Biochemist: Which surface does this 88-residue minibinder cover on its target, a bacterial DUF6998 domain-containing protein?

The target sequence is MKLETYTTLELVRAYGEIQKELKSREVIRSKNVVGDLGEYIAINYYNKTPNLPNLQAAPTGTQNIDAISRNGDRYSIKSTTGNVTGVFYGLPNYNSDEKPIQKFEYVIIVKFGNNIDLEKIYELNWDQFLSMKKWHKRMQAWNLPVNNKLPLNSTIIFDSDKDTNFNF

The starting binder is GNYIKLFTPADYDFLYDKLEKEIEKIFEEAEAKGEPDDKMFPIIKKGLRKFFSGLGYDVNSDFFQEAMQDAMHDFLEEKFPDDFTDNN

Here is the predicted structure of the unmutated complex.
Amino acid sequence: MKLETYTTLELVRAYGEIQKELKSREVIRSKNVVGDLGEYIAINYYNKTPNLPNLQAAPTGTQNIDAISRNGDRYSIKSTTGNVTGVFYGLPNYNSDEKPIQKFEYVIIVKFGNNIDLEKIYELNWDQFLSMKKWHKRMQAWNLPVNNKLPLNSTIIFDSDKDTNFNF
Amino acid sequence: GNYIKLFTPADYDFLYDKLEKEIEKIFEEAEAKGEPDDKMFPIIKKGLRKFFSGLGYDVNSDFFQEAMQDAMHDFLEEKFPDDFTDNN
């Protein structure tokens, strides 16, 4: 499909129709298609990959937890096309003396390229999350940088340069 | 005993759309009062919790908080895009 051949109105209508169809197929659950797509991809990749735990999507509206493994490990899944993730809620502010209560055992970061092509999937445990998190002032919550430090503080689960056979 | 409360995607979309409309109203009122941009998050959060609690929503539920946080994220990203850039 060559997108430059469509008018803006045609693209807006097609985008809405695509969201509706993916929603009816339960691939996405909200208007945030990048986030829903990344969650779908991560869960499917884990379930199809030997030696990774099987994941099941958490109920809609569960805070911070997007999937649960058979062992009861809680996974938060974040997707981005850029250099930061969305925020994590329910943690003490940067100026609080409170120690964070562990909300999940793992974070999965699904990194897309600018054309929404899957580039990498990272996994961080709770301690890696705590060490990497940064404060987002506008949202008054923590997020994760997706930069050169991330591979050094995570496990690379999928790399498109090496894992050429994955289809979702 | 606890019941598993099953929320459908339609339930989420309904709440999200109501939140989106109320966020815009609160933001416009805050701007008219001259509130500084860096106070918009707490102003909007407080206003949403007050308004939706008055409608009978459980504003402390995970379902409400997730929808509120998503709607606030989308709105604030639109209004202050430089705060959501790749340069963090």

Structural biologist: The site spans strands, loops and a few helical residues, mixing nonpolar side chains with polar and charged ones. All structures and binding effects here are computed estimates, untested by experiment.

Biochemist: What happens with F80W and D83W in a binder loop?

Structural biologist: The pair is predicted to be damaging. It adds aromatic bulk and removes a negative charge, but neither the starting binder nor this variant can be placed reliably on the target, so contacts offer no explanation.

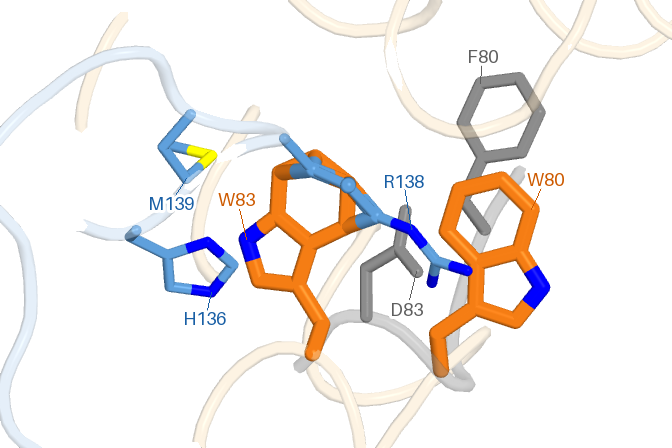
D83W and F80W with target His136, Arg138 and Met139; old side chains are gray, new ones orange and target residues blue. The close-ups each come from a single predicted structure, whose polar contacts are dashed; the description keeps to bonds found in a majority of the models.

Biochemist: And P9E in helix 1 with E66D in helix 3?

Structural biologist: That variant comes out behind in the prediction. It exchanges a rigid proline for an acid and shortens another acid, with the binding position still unresolved.

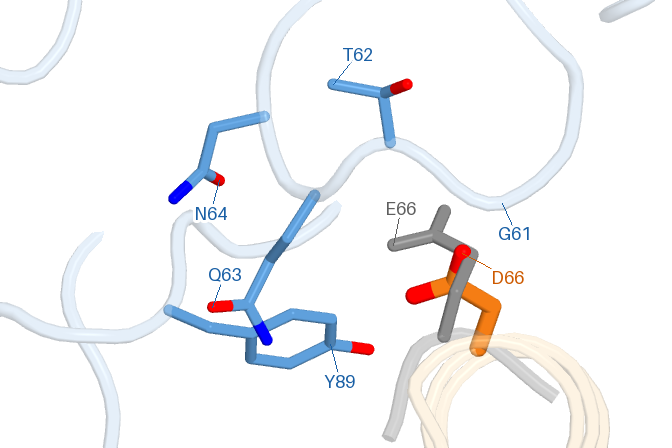
E66D with target Gly61, Gln63 and Tyr89.

Biochemist: What about E66Y alone?

Structural biologist: It is expected to reduce affinity. An aromatic ring here yields no dependable arrangement of the complex, leaving the cause unclear.

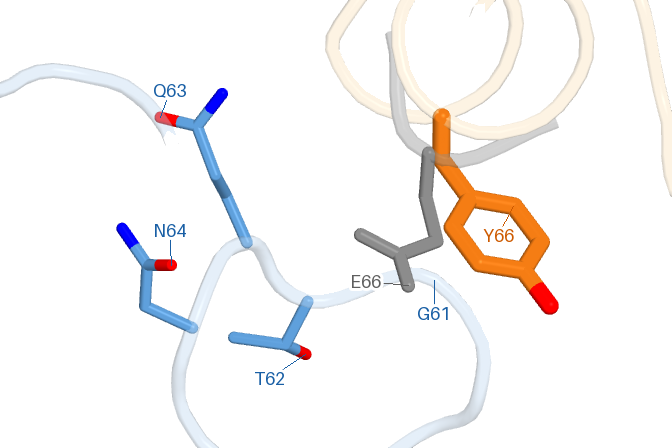
E66Y with target Gly61 through Asn64.

Biochemist: How do Y12S and E20Q fare in helix 1?

Structural biologist: They are predicted to be tolerated. Removing a ring and a charge leaves placement uncertain, and the starting design remains the parent sequence.

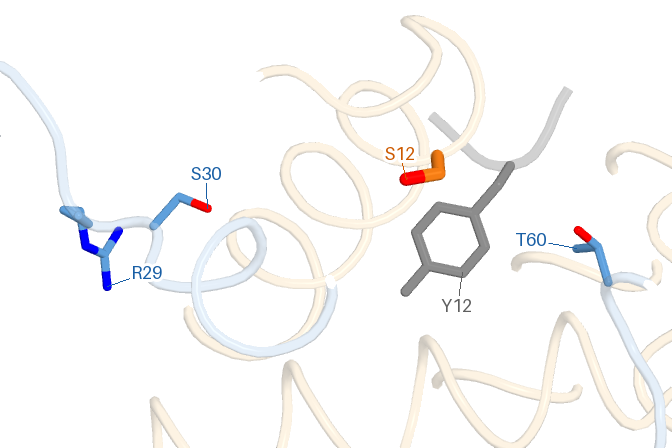
Y12S with target Arg29, Ser30 and Thr60.

Biochemist: And Y16M, also in helix 1, with E66Q?

Structural biologist: The prediction is essentially unchanged. This variant does settle on the target, with binder Gln66 against target Gly61 and binder Met16 making no lasting contact, but neither replacement is kept.

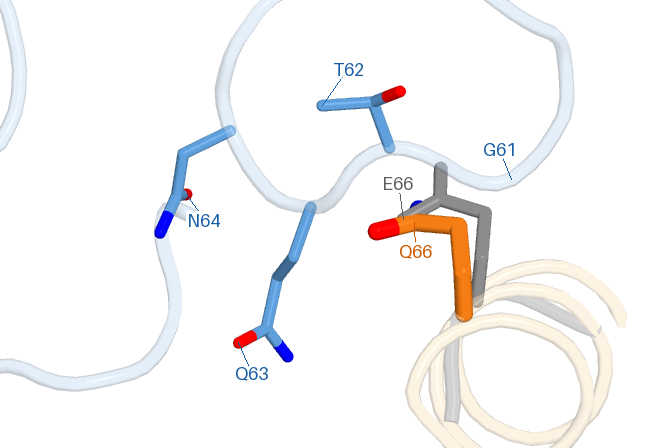
E66Q with target Gly61 through Asn64.

Biochemist: What does F41W do in helix 2?

Structural biologist: It is computed to be unfavorable. Without a trustworthy model of the complex, the trouble with the larger ring goes unexplained.

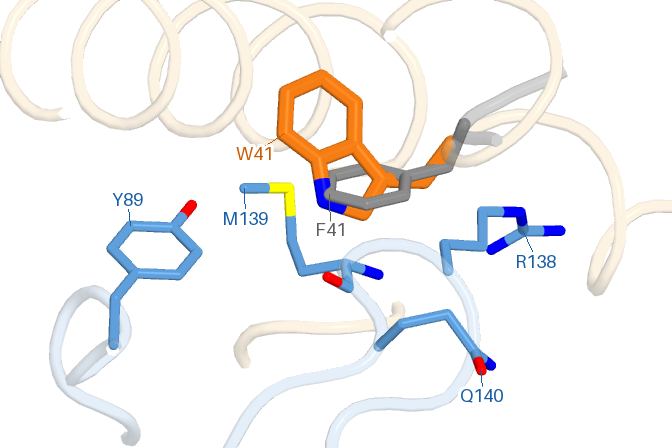
F41W with target Tyr89, Met139 and Gln140.

Biochemist: And Q69Y in helix 3?

Structural biologist: It is expected to enhance affinity greatly, and joins the parent sequence. The binder now takes a defined position, with its Tyr69 against target Val87 and Tyr89. A broad ring probably covers this nonpolar patch better than flexible, polar glutamine.

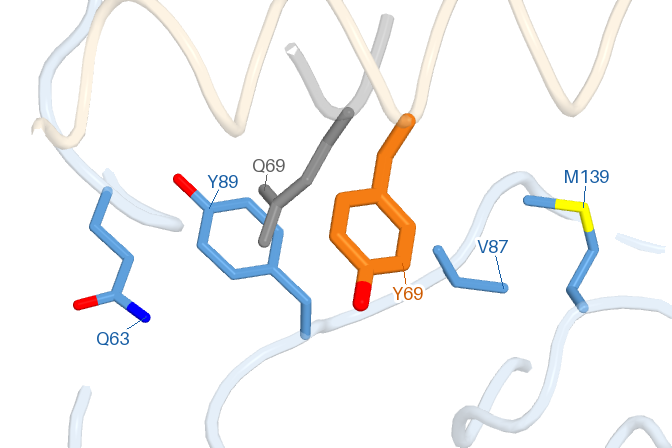
Q69Y with target Val87, Tyr89 and Met139.

Biochemist: What about F7S, in an early loop, with E66K?

Structural biologist: The pair is predicted to be advantageous and is carried forward. Binder residue 7 only grazes target Thr60 either way. Whereas Glu66 rests against target Tyr89, Lys66 forms a backbone hydrogen bond to it and lies against target Gly61. Binder Met72 also meets target Met139, and binder Asp86 gains a backbone hydrogen bond to target Asn83. The benefit may be spread across the interface, and neither replacement is isolated.

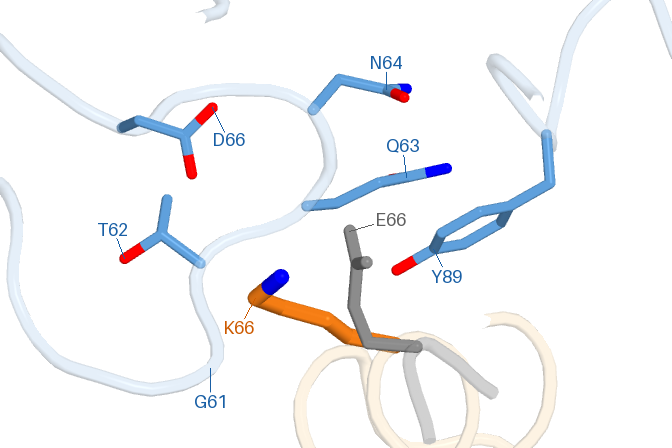
E66K with target Gly61, Asp66 and Tyr89.

Biochemist: How about D62P and Y69R, both in helix 3?

Structural biologist: They come out far behind in the prediction. Pro62 keeps the contact with target Gln63. Arg69 still touches target Val87 and hydrogen-bonds to the Met139 backbone, but leaves Tyr89. The new contacts of binder Met72 and Asp86 disappear, and binder Asp13 approaches target Asp36. Lost aromatic packing and charge repulsion could both contribute.

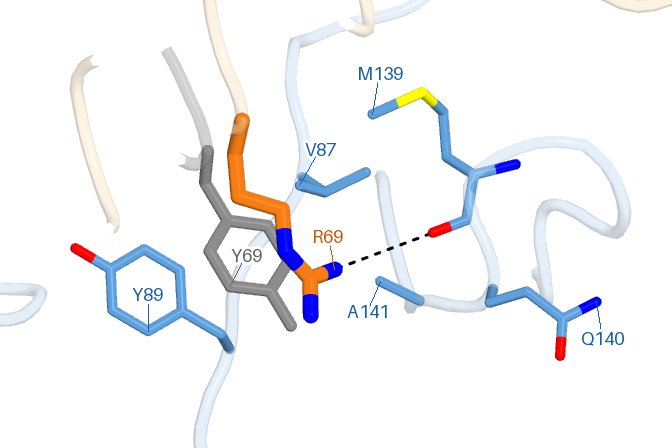
Y69R with target Val87, Tyr89 and Met139.

Biochemist: And D62S, H73Y and F80W together?

Structural biologist: These are computed to be favorable, and all enter the parent sequence. Ser62 stays against target Gln63 and adds a hydrogen bond to the Gly61 backbone. In helix 3, Tyr73 retains histidine's contact with target Met139, reaches Gly86 and Val87, and hydrogen-bonds to the Thr85 backbone. Trp80, like phenylalanine, lies against target Arg138, while binder Met72 slips from target Met139. The new hydroxyls plausibly suit exposed backbone, though the credit belongs to the set.

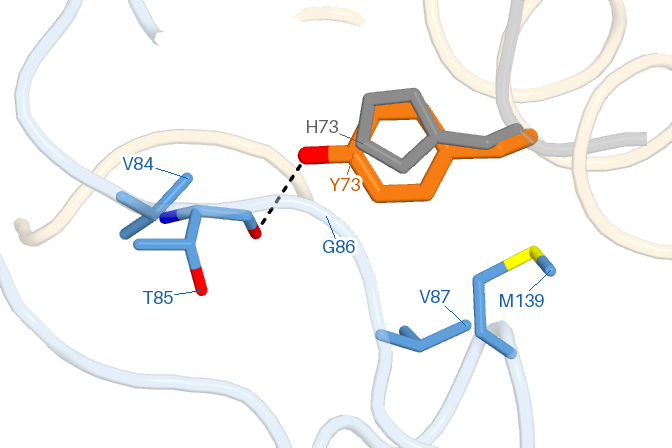
H73Y with target Thr85, Gly86, Val87 and Met139.

Biochemist: What about E20N with the loop replacements F84S and D86H?

Structural biologist: Affinity is expected to fall sharply. Binder Glu20 loses its salt bridge to target Arg29, and Phe84 its packing against target His136, Arg138 and Met139. Asp86 gives up a salt bridge to target Lys134 and hydrogen bonds to Asn83 and Asn147. None of the new residues holds a contact, and the binder shifts, with gains around target Thr60 to Gln63 that apparently cannot compensate.

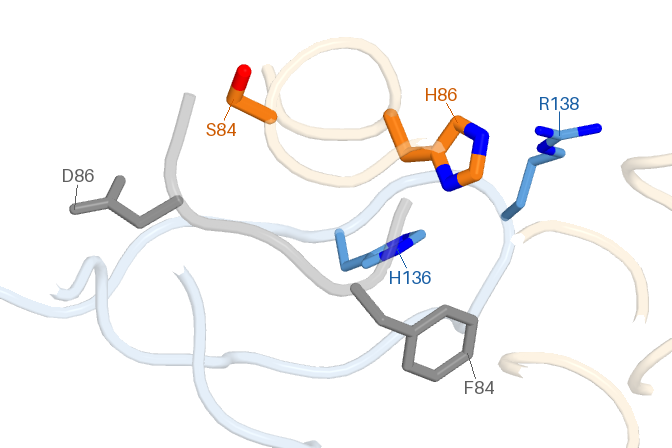
D86H and F84S with target His136 and Arg138, the old binder overlaid on the new pose.

Biochemist: And P42N in helix 2?

Structural biologist: It is predicted to be neutral and is not retained. Both residues merely brush target Gln140, so little seems to depend on this contact.

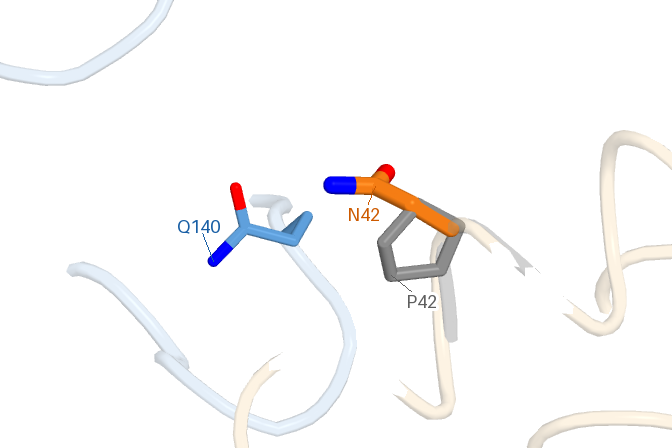
P42N with target Gln140.

Biochemist: How do Y12F, D37P and D74A fare, one in each helix?

Structural biologist: They are computed to be strongly unfavorable. Phe12 leans more fully on target Thr60, and Ala74 drops a marginal contact with target Asn32. Pro37 touches target Arg138 without aspartate's backbone hydrogen bond. The binder moves, gaining hydrogen bonds to target Gln63 but losing backbone bonds to Gly61 and Tyr89. Proline's constrained backbone may contribute, although it is not examined alone.

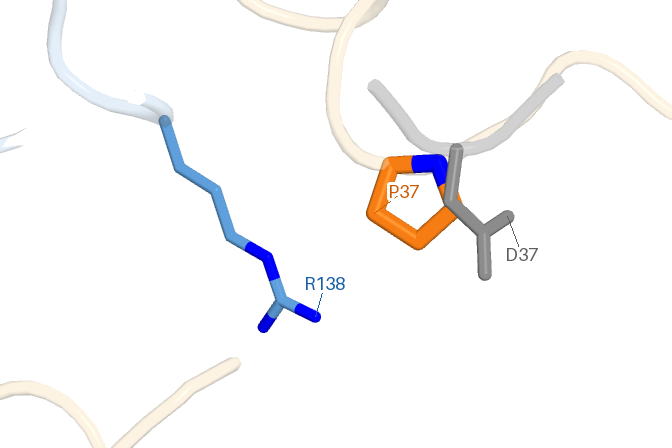
D37P with target Arg138.

Biochemist: What about Y69R, M72I and D86E?

Structural biologist: This variant is predicted to be severely damaging, and has no reliable placement. In the parent sequence, Met72 hardly reaches the target, whereas Tyr69 and Asp86 are well engaged. Glutamate preserves the charge but might be too long for aspartate's polar network; its own effect is unknown.

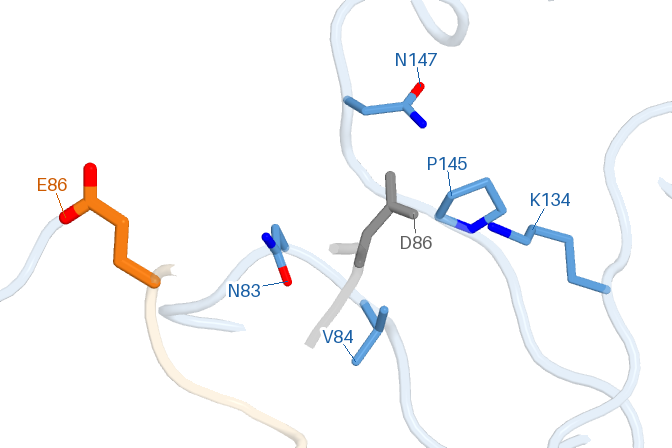
D86E with target Asn83, Lys134 and Asn147, the variant overlaid on the earlier pose.

Biochemist: And Y69Q with D83S?

Structural biologist: The prediction puts them far behind, with no settled complex. They remove the ring against target Tyr89 and the acid that forms a salt bridge with target Arg138. Either loss could matter.

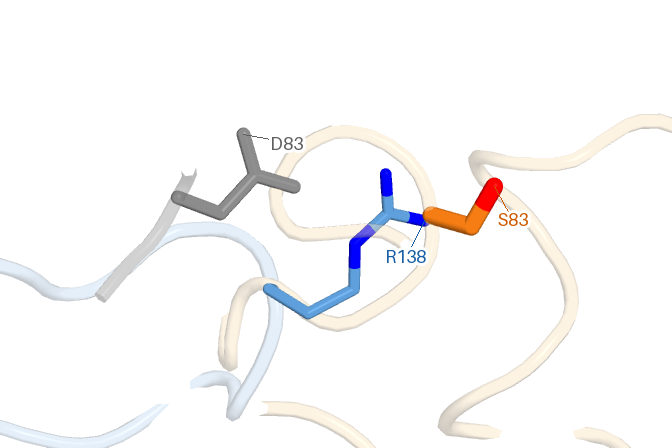
D83S with target Arg138, the variant overlaid on the earlier pose.

Biochemist: How about Y73V, D83T and D86I?

Structural biologist: They are expected to reduce affinity greatly, and the binding position becomes uncertain. Valine lacks tyrosine's reach and hydroxyl, while threonine and isoleucine cannot form salt bridges with target Arg138 and Lys134, which together may explain the decline.

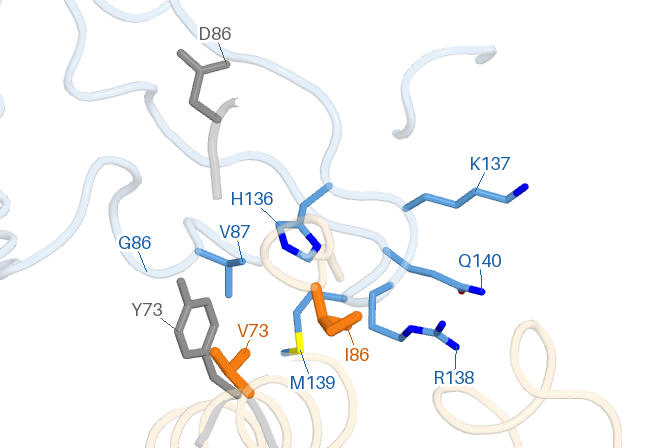
D86I and Y73V with target Gly86, Val87, Arg138 and Met139, the variant overlaid on the earlier pose.

Biochemist: What does Y69R do by itself?

Structural biologist: Alone, it is computed to be highly unfavorable, and the binder no longer docks convincingly. This isolates position 69, suggesting that a flexible, charged side chain cannot substitute for the ring against target Tyr89.

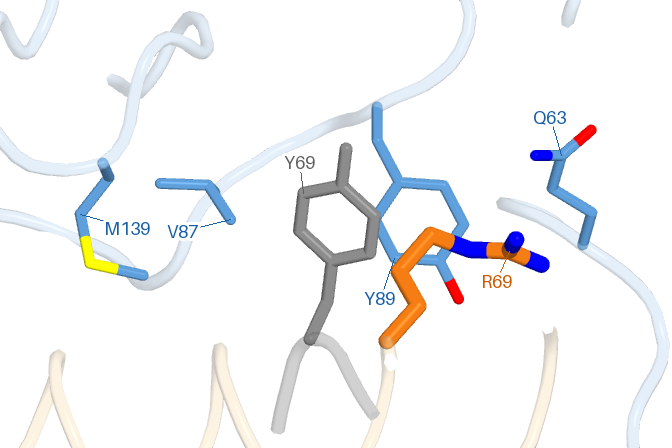
Y69R with target Gln63, Val87, Tyr89 and Met139.

Biochemist: And Q65K, a helical turn away?

Structural biologist: It comes out level in the prediction and is not adopted. Glutamine and lysine both lie against target Tyr89, perhaps through their similar hydrocarbon stems.

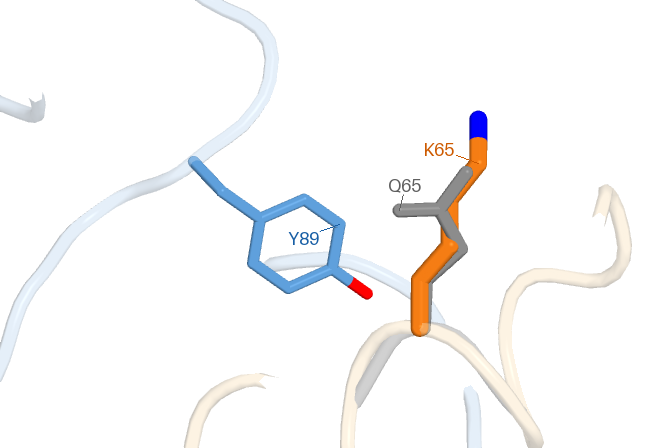
Q65K with target Tyr89.

Biochemist: Which design is best overall?

Structural biologist: The one carrying F7S, D62S, E66K, Q69Y, H73Y and F80W comes out far ahead of the start in the prediction, with a confidently modeled interface.

Its sequence is GNYIKLSTPADYDFLYDKLEKEIEKIFEEAEAKGEPDDKMFPIIKKGLRKFFSGLGYDVNSSFFQKAMYDAMYDFLEEKWPDDFTDNN

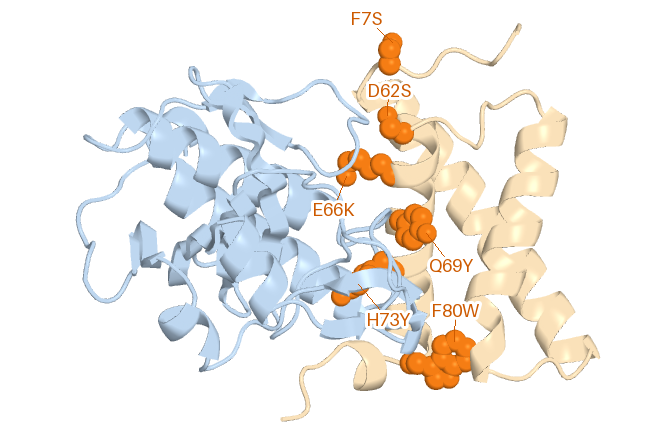
The final complex, with the target pale blue, the binder pale orange and side chains that differ from the start as orange spheres.

Biochemist: So what does this target want from a binder?

Structural biologist: The predictions favor aromatic rings on helix 3 against target Val87, Tyr89 and Met139. Binder Tyr69 has the clearest support. Tyr73 and Ser62, which hydrogen-bond to target backbone, are supported only in combinations, as is Lys66.

Around that center, the models favor acids facing the target's positive charges: binder Glu20 and Glu78 with Arg29, Glu77 with Lys31, Asp83 with Arg138, and Asp86 with Lys134. The binder's Phe41, Trp80 and Phe84 add aromatic cover between target His136 and Gln140. Binder positions 42 and 65 tolerate the replacements tried.

The predictions argue against arginine or glutamine at 69 and, less certainly because those replacements come in groups, against proline at 37, small residues at 73 or 84, and removing the acids at 20, 83 or 86.